# Fitting a nanobody to a Clostridium DUF7716 domain

A surface that mixes acidic and hydrophobic side chains sets a binder a chemical problem: how to cover the greasy parts without stripping water from charges that then have no partner. Such a surface is the site here, on a DUF7716 domain-containing protein from Clostridium, and the binder is a nanobody (VHH). All structures and binding outcomes come from a model's assessment of each interface, not from measurement.

Target sequence: MLTKNKEYKFYQIINELRNIYLQDGSKKLYQDNNWCVYSQLDNVELKSNCYIDEYPEIDDTSFEEKSPSFIEERELQLIFRDELLQDVIVSTLSRKENASNEELLESIHYYDDNDTFLEL

Starting nanobody: QVQLQESGGGLVQAGGSLRLSCAASGSRIRHHSAGWYRQAPGKQRELVAAISFIGKTKYANSVKGRFTISRDNAANTVYLQMNSLKPEDTAVYYCNVKPVGGLPGRNDYWGQGTQVTVSS

Computed backbone of the complex, before any changes:
């Protein structure tokens, strides 16, 4: 289970999502929502340090996005929304159930770069 | 590092329409907020329209109902549809994108601007 205020390697986040999908299916995966991946790096790799937290709030007056306080204090950037990662997990594993973390990472980057799914 | 290129400006008669495009390169802007600003000679740069990373929009009162900001993540591009143009809309229009999170203004990216001239 992904939790706030904890440092993850990105592959640990991938593993959690994979395990939810393989054990409980896509419906359960999408039900665990309202989270983003944050990091200092905008191009994360499997061993990149990441955090999970809620979506930024939008200030009605300034229209600025205000990240959760834990994220702001560490000057972290939003890297991925939950649905991007969930969509890639579902698409990739439905076609190749035993895809590796390297293959899932490649698929995530491909989707982020091309707005379409990589076929393995 | 994101590079922004505006296009679609030009000379148009009052009541006409233009569509500005802001094509991004170097990085995907899917997880960035974006905005269009304008600056007329002798005036300060002002926000015209903004779109958050999740698609929420905000408009200056002077353009509400006439201008529409949008984004196309597949094309890595932000648009400003400008209808019912008035001579008062004459300005250089600048595209801006910024990451969600980090220090305010730390990684703001600006285009070079495109001239919009509305003749009476």
């Amino acid at each position: 289970m992904l939790t706030k205020n904890k440092e993850y390697k990105f592959y640990q986040i991938i593993n959690e999502l994979r395990n939810i999908y393989l054990q409980d299916g896509s419906k359960k995966l999408y039900q665990d929502n309202n989270w983003c991946v944050y990091s200092q790096l905008d191009n994360v790799e499997l061993k990149s340090n990441c955090y999970i937290d809620e979506y930024p709030e939008i200030d009605d007056t300034s229209f600025e996005e205000k990240s959760p306080s834990f994220i702001e204090e560490r000057e972290l950037q939003l890297i991925f929304r939950d649905e991007l990662l969930q969509d890639v997990i579902v698409s990739t594993l439905s076609r190749k159930e035993n895809a590796s973390n390297e293959e899932l990472l490649e698929s995530i980057h491909y989707y982020d770069d091309n707005d379409t799914f990589l076929e393995l | 590092q994101v590079q922004l290129q505006e296009s679609g400006g030009g000379l148009v008669q009052a009541g006409g329409s233009l569509r500005l495009s802001c094509a991004a390169s170097g990085s995907r802007i899917r997880h960035h907020s974006a905005g269009w600003y304008r600056q007329a000679p002798g005036k300060q740069r002002e926000l015209v329209a903004a779109i958050s990373f999740i698609g929420k929009t905000k408009y200056a009162n002077s353009v509400k109902g006439r201008f529409t900001i949008s984004r196309d993540n597949a094309a890595n591009t932000v648009y400003l549809q400008m209808n019912s143009l008035k001579p008062e809309d004459t300005a250089v229009y600048y595209c801006n994108v910024k990451p969600v999170g980090g220090l305010p203004g730390r990684n703001d990216y600006w285009g070079q601007g495109t001239q919009v001239t509305v003749s009476s």

Residues are numbered sequentially along each chain, not by an antibody scheme. Each mutant is built on the current lead, meaning the best design so far, and compared with it.

## T57W

What happens when the binder's small CDR2 residue Thr57 becomes tryptophan?

Result: The change is predicted to be deleterious. Thr57 only grazes target Phe63, and with tryptophan the model cannot place the binder reliably. The indole may be too bulky for this edge of the interface.

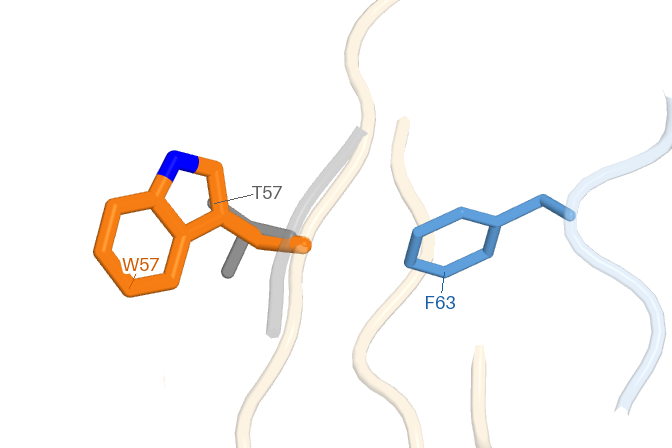
T57W laid onto the earlier pose near target Phe63, with the old side chain gray, the new one orange and target residues blue. Dashes in these pictures mark polar contacts in a single prediction; only those that persist from model to model count as bonds in the text.

## K98L

How does leucine fare in place of Lys98 in CDR3?

Result: The mutant underperforms in silico. Lys98 forms a salt bridge with target Glu64, whereas the leucine mutant has no dependable pose. A purely hydrocarbon side chain is probably a poor neighbor for this acidic stretch.

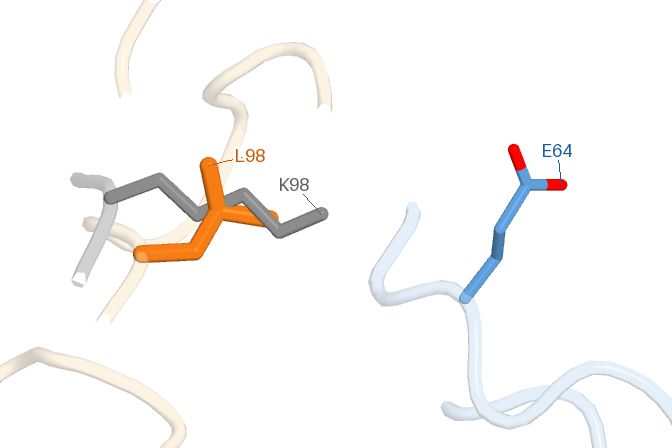
K98L with target Glu64.

## V100A

What does trimming Val100 in CDR3 to alanine do?

Result: Predicted affinity is higher, and this mutant becomes the current lead. Valine rests against target Pro56 and Leu78 and shares a backbone hydrogen bond with Leu78; alanine only brushes these residues and Glu65. Binder Gly102 also loses its backbone bond to target Leu76.

In exchange, the binder's Gly101 backbone bonds to target Glu65, its His31 to the backbone of target Arg81, and its Lys56 pairs with target Asp60. The smaller side chain may let the loops settle more favorably.

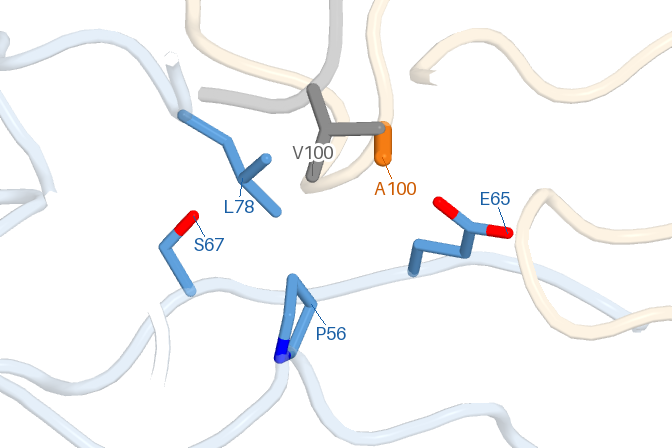
V100A among target Pro56, Glu65, Ser67 and Leu78.

## R30A

What follows from replacing Arg30 in CDR1 with alanine?

Result: The mutant is expected to be a much weaker binder. Arg30 forms salt bridges with target Asp112 and Asp115, hydrogen-bonds to the Tyr111 backbone and lies against Leu84. Alanine has neither the charge nor the reach for this, and the predicted docking becomes uncertain.

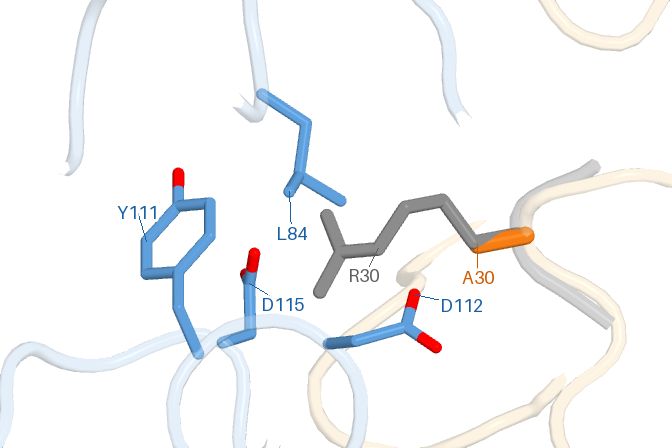
R30A laid onto the earlier pose beside target Leu84, Tyr111, Asp112 and Asp115.

## L103R

How does arginine compare with Leu103 in CDR3?

Result: The change is predicted to be neutral. Leucine leans on target Gln77, while arginine lies against Glu75 without forming a salt bridge. Binder Phe53 gains contact with target Cys36, but binder Lys56 loses its pairing with target Asp60, so gains and losses may cancel.

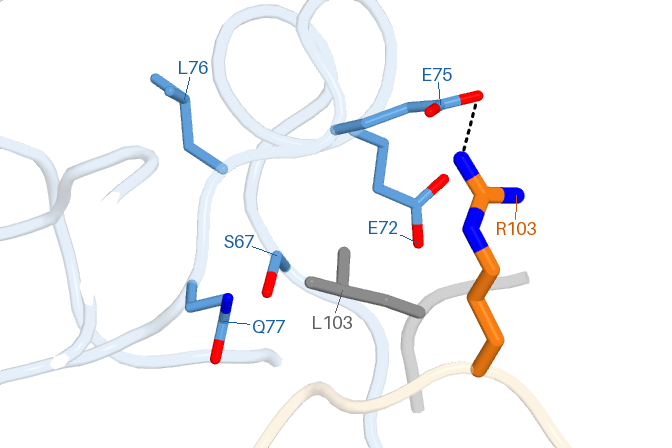
L103R near target Glu72, Glu75 and Gln77.

## L103Y

And what of tyrosine at the same position?

Result: Predicted affinity is about the same. The contact with target Gln77 disappears, and tyrosine finds no lasting partner. Since aliphatic, basic and aromatic side chains fare alike, position 103 probably contributes little.

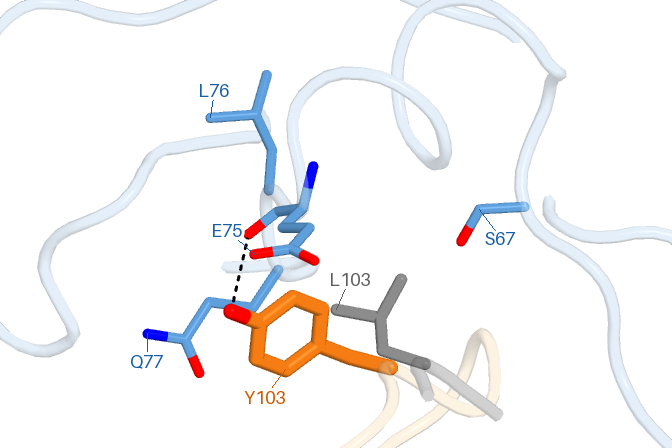
L103Y near target Glu75, Leu76 and Gln77.

## K56I

What is the effect of swapping Lys56 in CDR2 for isoleucine?

Result: The mutant performs on a par with the current lead in silico. Lysine pairs with target Asp60 and lies against Phe63. Isoleucine gives up the salt bridge but touches both Ile58 and Phe63, so hydrophobic contact may compensate. Lysine is retained.

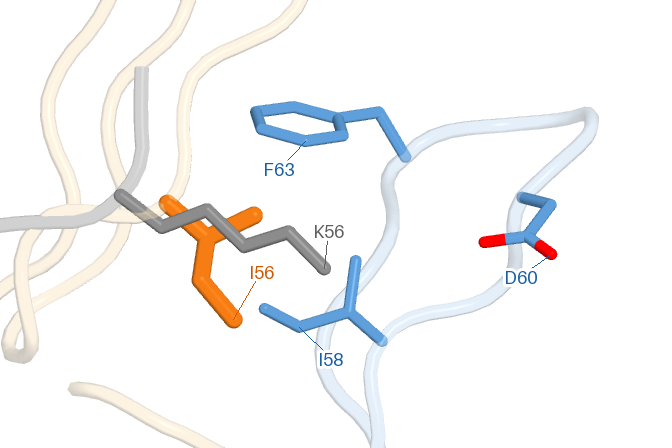
K56I with target Ile58, Asp60 and Phe63.

## G101R

What happens when Gly101 in CDR3 acquires an arginine side chain?

Result: Predicted affinity is far lower. Glycine bonds to target Glu65 through its backbone. Arginine instead reaches target Asp112 and the Asp42 backbone, and the binder shifts. Its Arg28, Arg30 and His31 lose their contacts with target Asp113, Leu84 and Leu78, respectively. New salt bridges appear, but they seem a poor trade for the original fit.

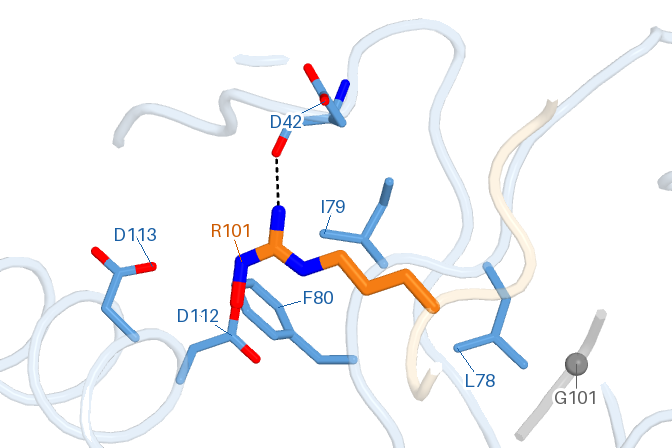
G101R with the old binder laid onto the new pose, near target Asp42, Leu78, Asp112 and Asp113.

## P99I

How does the design respond to isoleucine in place of Pro99 in CDR3?

Result: This mutant is expected to be a weaker binder. Proline skims target Glu65 and isoleucine skims Gln77, so neither offers much directly. Contacts reshuffle elsewhere, and binder Gly101 loses its hydrogen bond to target Glu65. Proline's ring may help by holding the loop in shape.

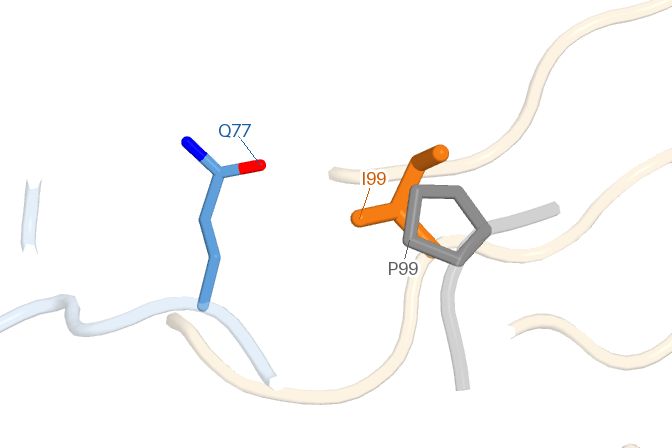
P99I with target Gln77.

## R106E

What does reversing the charge of Arg106 in CDR3 do?

Result: The reversal is predicted to be neutral. Arginine has no persistent partner, and glutamate only just reaches target Gln77. Binder Ser52 gains contact with target Ile58, while the bridge from binder Lys56 to target Asp60 is lost. Charge at position 106 appears to matter little.

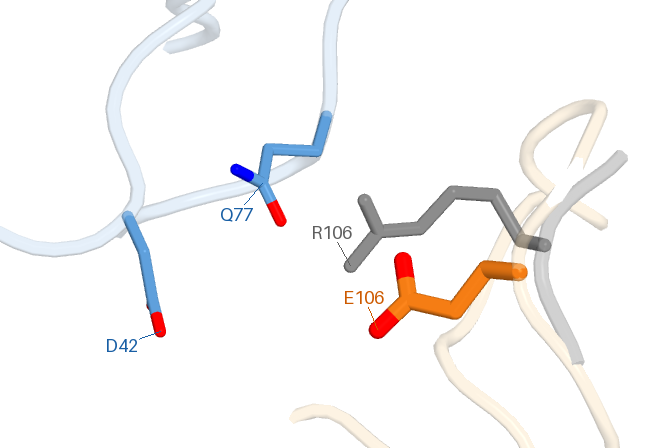
R106E with target Asp42 and Gln77.

## T57L

How does leucine serve in place of Thr57 in CDR2?

Result: The mutant outperforms the current lead in silico and replaces it, carrying V100A and T57L forward. Like threonine, leucine makes only glancing contact with target Phe63. The gains lie in CDR1, where Arg28 forms a salt bridge with target Asp113 and Arg30 engages Asp112 more closely, although binder His31 loses its bond to the target's Arg81 backbone. Local contacts do not explain the benefit.

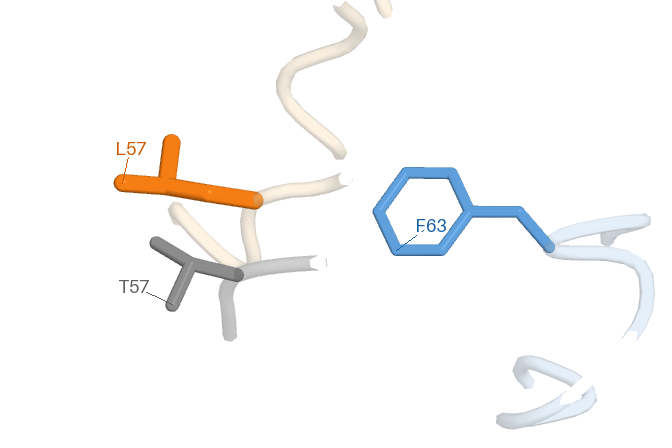
T57L with target Phe63.

## R30L

What if Arg30 in CDR1 becomes leucine?

Result: The change is predicted to be strongly deleterious. Arginine now hydrogen-bonds to the backbones of target Tyr111 and Asp112, besides bridging Asp112 and Asp115. Leucine might suit nearby target Leu84, but it cannot supply these polar interactions, and no trustworthy pose emerges.

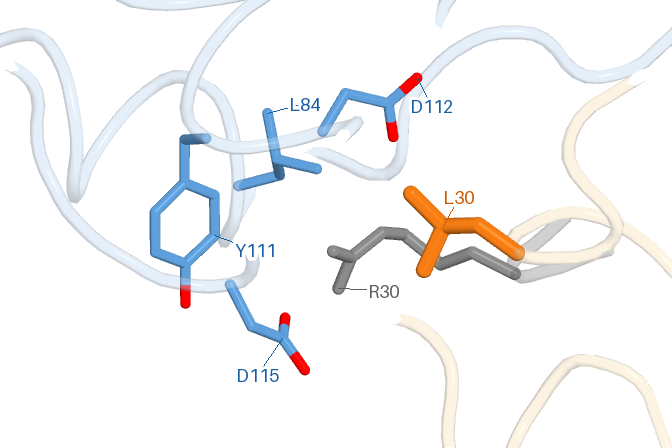
R30L laid onto the earlier pose beside target Leu84, Tyr111, Asp112 and Asp115.

## P104N

How does asparagine compare with Pro104 in CDR3?

Result: Predicted affinity drops sharply. Proline sits against target Glu72, and with asparagine the model is unsure where the binder goes. That contact hardly accounts for so large an effect; added loop flexibility is a possible cause.

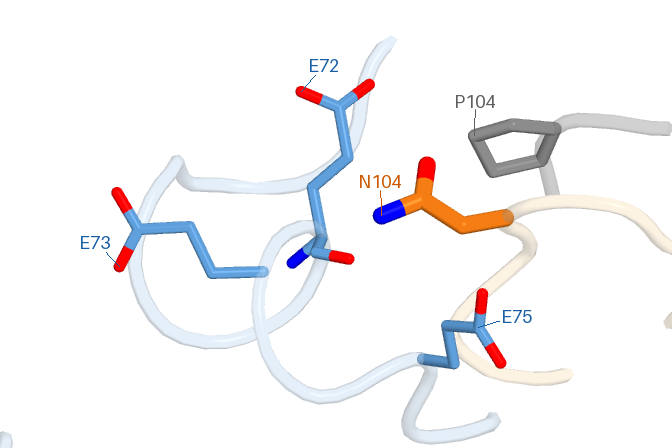
P104N laid onto the earlier pose near target Glu72, Glu73 and Glu75.

## K98H/R106G

What comes of changing Lys98 to histidine and Arg106 to glycine, both in CDR3?

Result: The pair is predicted to be beneficial, and both changes join the current lead. By now Lys98 has no regular partner, whereas histidine nestles against target Glu65. Arg106 grazes target Glu75, and glycine makes no sustained contact. Binder Ser27 gains a hydrogen bond to target Asp42, while binder Gly101 loses a backbone bond to target Ser67.

Histidine's polar ring may suit the acidic surroundings better than the leucine tried earlier, but neither change is tested alone, so neither can take the credit.

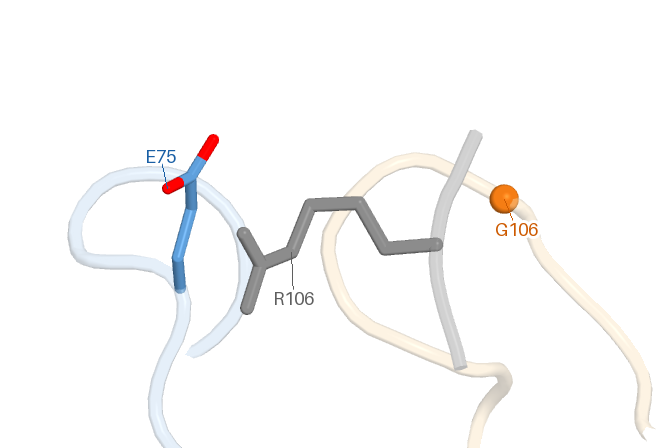
R106G, from the K98H/R106G mutant, with target Glu75.

## K56F/A100L

What happens with phenylalanine for Lys56 in CDR2 and leucine for Ala100 in CDR3?

Result: The mutant underperforms badly in silico. Lys56 engages target Asp60 and Phe63, and Ala100 touches target Leu78; after the changes, no convincing pose remains. Crowding at position 100 would fit the earlier preference for alanine over valine, but phenylalanine could also be responsible.

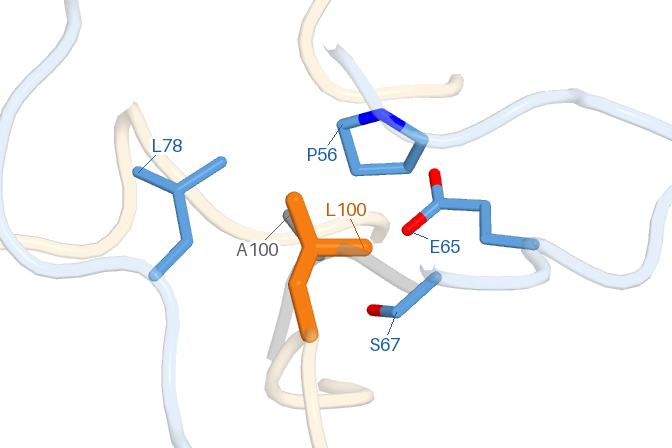
A100L, from the K56F/A100L mutant, among target Pro56, Glu65, Ser67 and Leu78.

## I54L/K56V

How does CDR2 fare with leucine for Ile54 and valine for Lys56?

Result: A much weaker binder is expected. Leucine keeps isoleucine's contacts with target Tyr55 and Ile58 but loses Arg81. Valine stays against target Phe63 without the bridge to Asp60. Binder Phe53 also leaves target Tyr55, and binder Lys58 loses its bond to the target's Thr61 backbone.

Because K56I is tolerated, the missing charge alone is an unlikely explanation. Altered shape at either position may loosen the loop's fit.

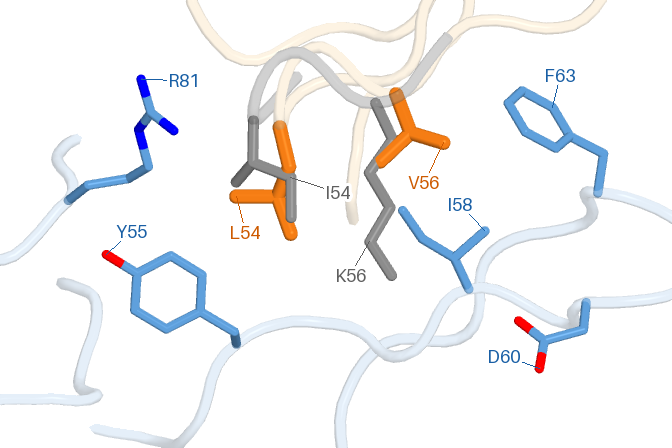
I54L/K56V with target Tyr55, Ile58, Asp60, Phe63 and Arg81.

## S27H/H31L

What is the effect in CDR1 of histidine for Ser27 together with leucine for His31?

Result: Together they are predicted to be highly deleterious. Ser27 hydrogen-bonds to target Asp42, while His31 lies along the target strand from Leu78 to Phe80 and bonds to the Ile79 backbone. The mutant cannot be positioned with confidence. Leucine's side chain cannot hydrogen-bond, and histidine may crowd position 27, but their effects cannot be separated.

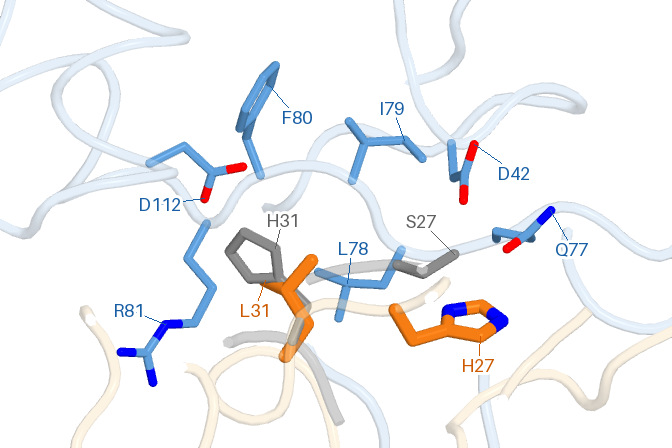
S27H/H31L near target Asp42, Leu78, Ile79 and Phe80.

## R30H

How does histidine perform in place of Arg30 in CDR1?

Result: Predicted affinity is much lower. Histidine touches and hydrogen-bonds to target Asp112, but arginine's salt bridges, its bonds to the target backbone and its contact with Leu84 are gone. Shorter and mostly uncharged, histidine apparently falls short for much the same reasons as alanine and leucine.

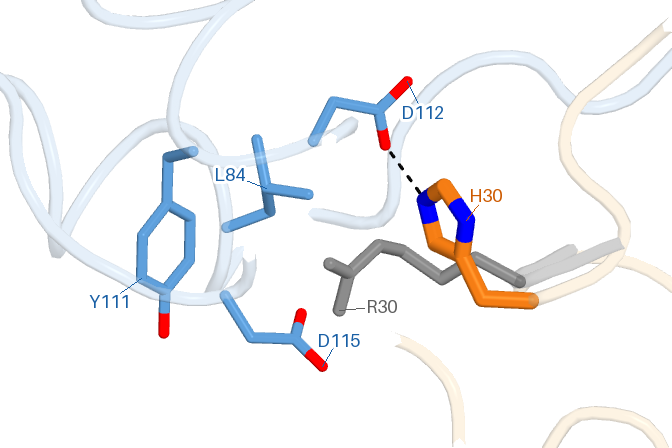
R30H with target Leu84, Tyr111, Asp112 and Asp115.

## R28F

What happens when Arg28 in CDR1 becomes phenylalanine?

Result: The mutant falls far behind the current lead in silico. Arginine lies against target Asp113, pairs with its carboxylate and hydrogen-bonds to its backbone. Phenylalanine keeps only the nonpolar contact, which suggests that covering this aspartate is no substitute for complementing its charge.

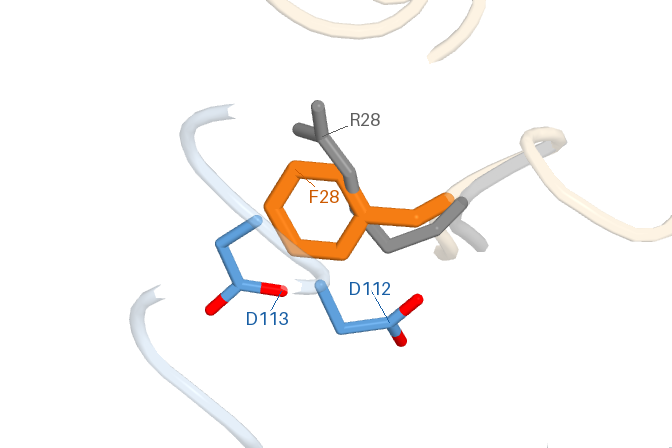
R28F with target Asp112 and Asp113.

## The resulting design

The best design overall is V100A/T57L/K98H/R106G. It is expected to be a far stronger binder than the starting nanobody, and its interface is predicted with confidence.

Final sequence: QVQLQESGGGLVQAGGSLRLSCAASGSRIRHHSAGWYRQAPGKQRELVAAISFIGKLKYANSVKGRFTISRDNAANTVYLQMNSLKPEDTAVYYCNVHPAGGLPGGNDYWGQGTQVTVSS

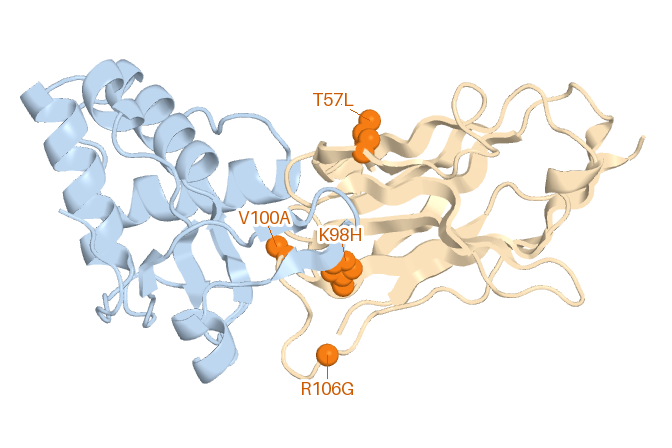
The whole final complex, with the target pale blue, the binder pale orange and side chains that differ from the start as orange spheres.

## What this target wants from a binder

The predictions favor arginine at binder positions 28 and 30, facing target Asp112, Asp113 and Asp115 in and just beyond a helix. Length, positive charge and hydrogen bonding all seem to count. Binder Ser27 and His31 add hydrogen bonds to target Asp42 and the Ile79 backbone, and are best kept.

In CDR2, the modelled interface relies on hydrophobic side chains: Phe53 and Ile54 cover the target patch around Tyr55, Ile58 and Arg81, while Ala50, Ser52, Lys56 and Lys58 surround target Phe63. Position 56 accepts lysine or isoleucine, and position 57 favors leucine over threonine, with tryptophan disfavored.

In CDR3, the predictions favor small residues, Ala100 and Gly101, next to target Leu78 and Glu65, along with prolines at 99 and 104. His98 is favored in combination with Gly106, while positions 103 and 106 tolerate varied chemistry. The changes to avoid are those that remove the CDR1 arginines, add bulk at 100 or 101, replace those prolines, or put a purely hydrophobic side chain at 98.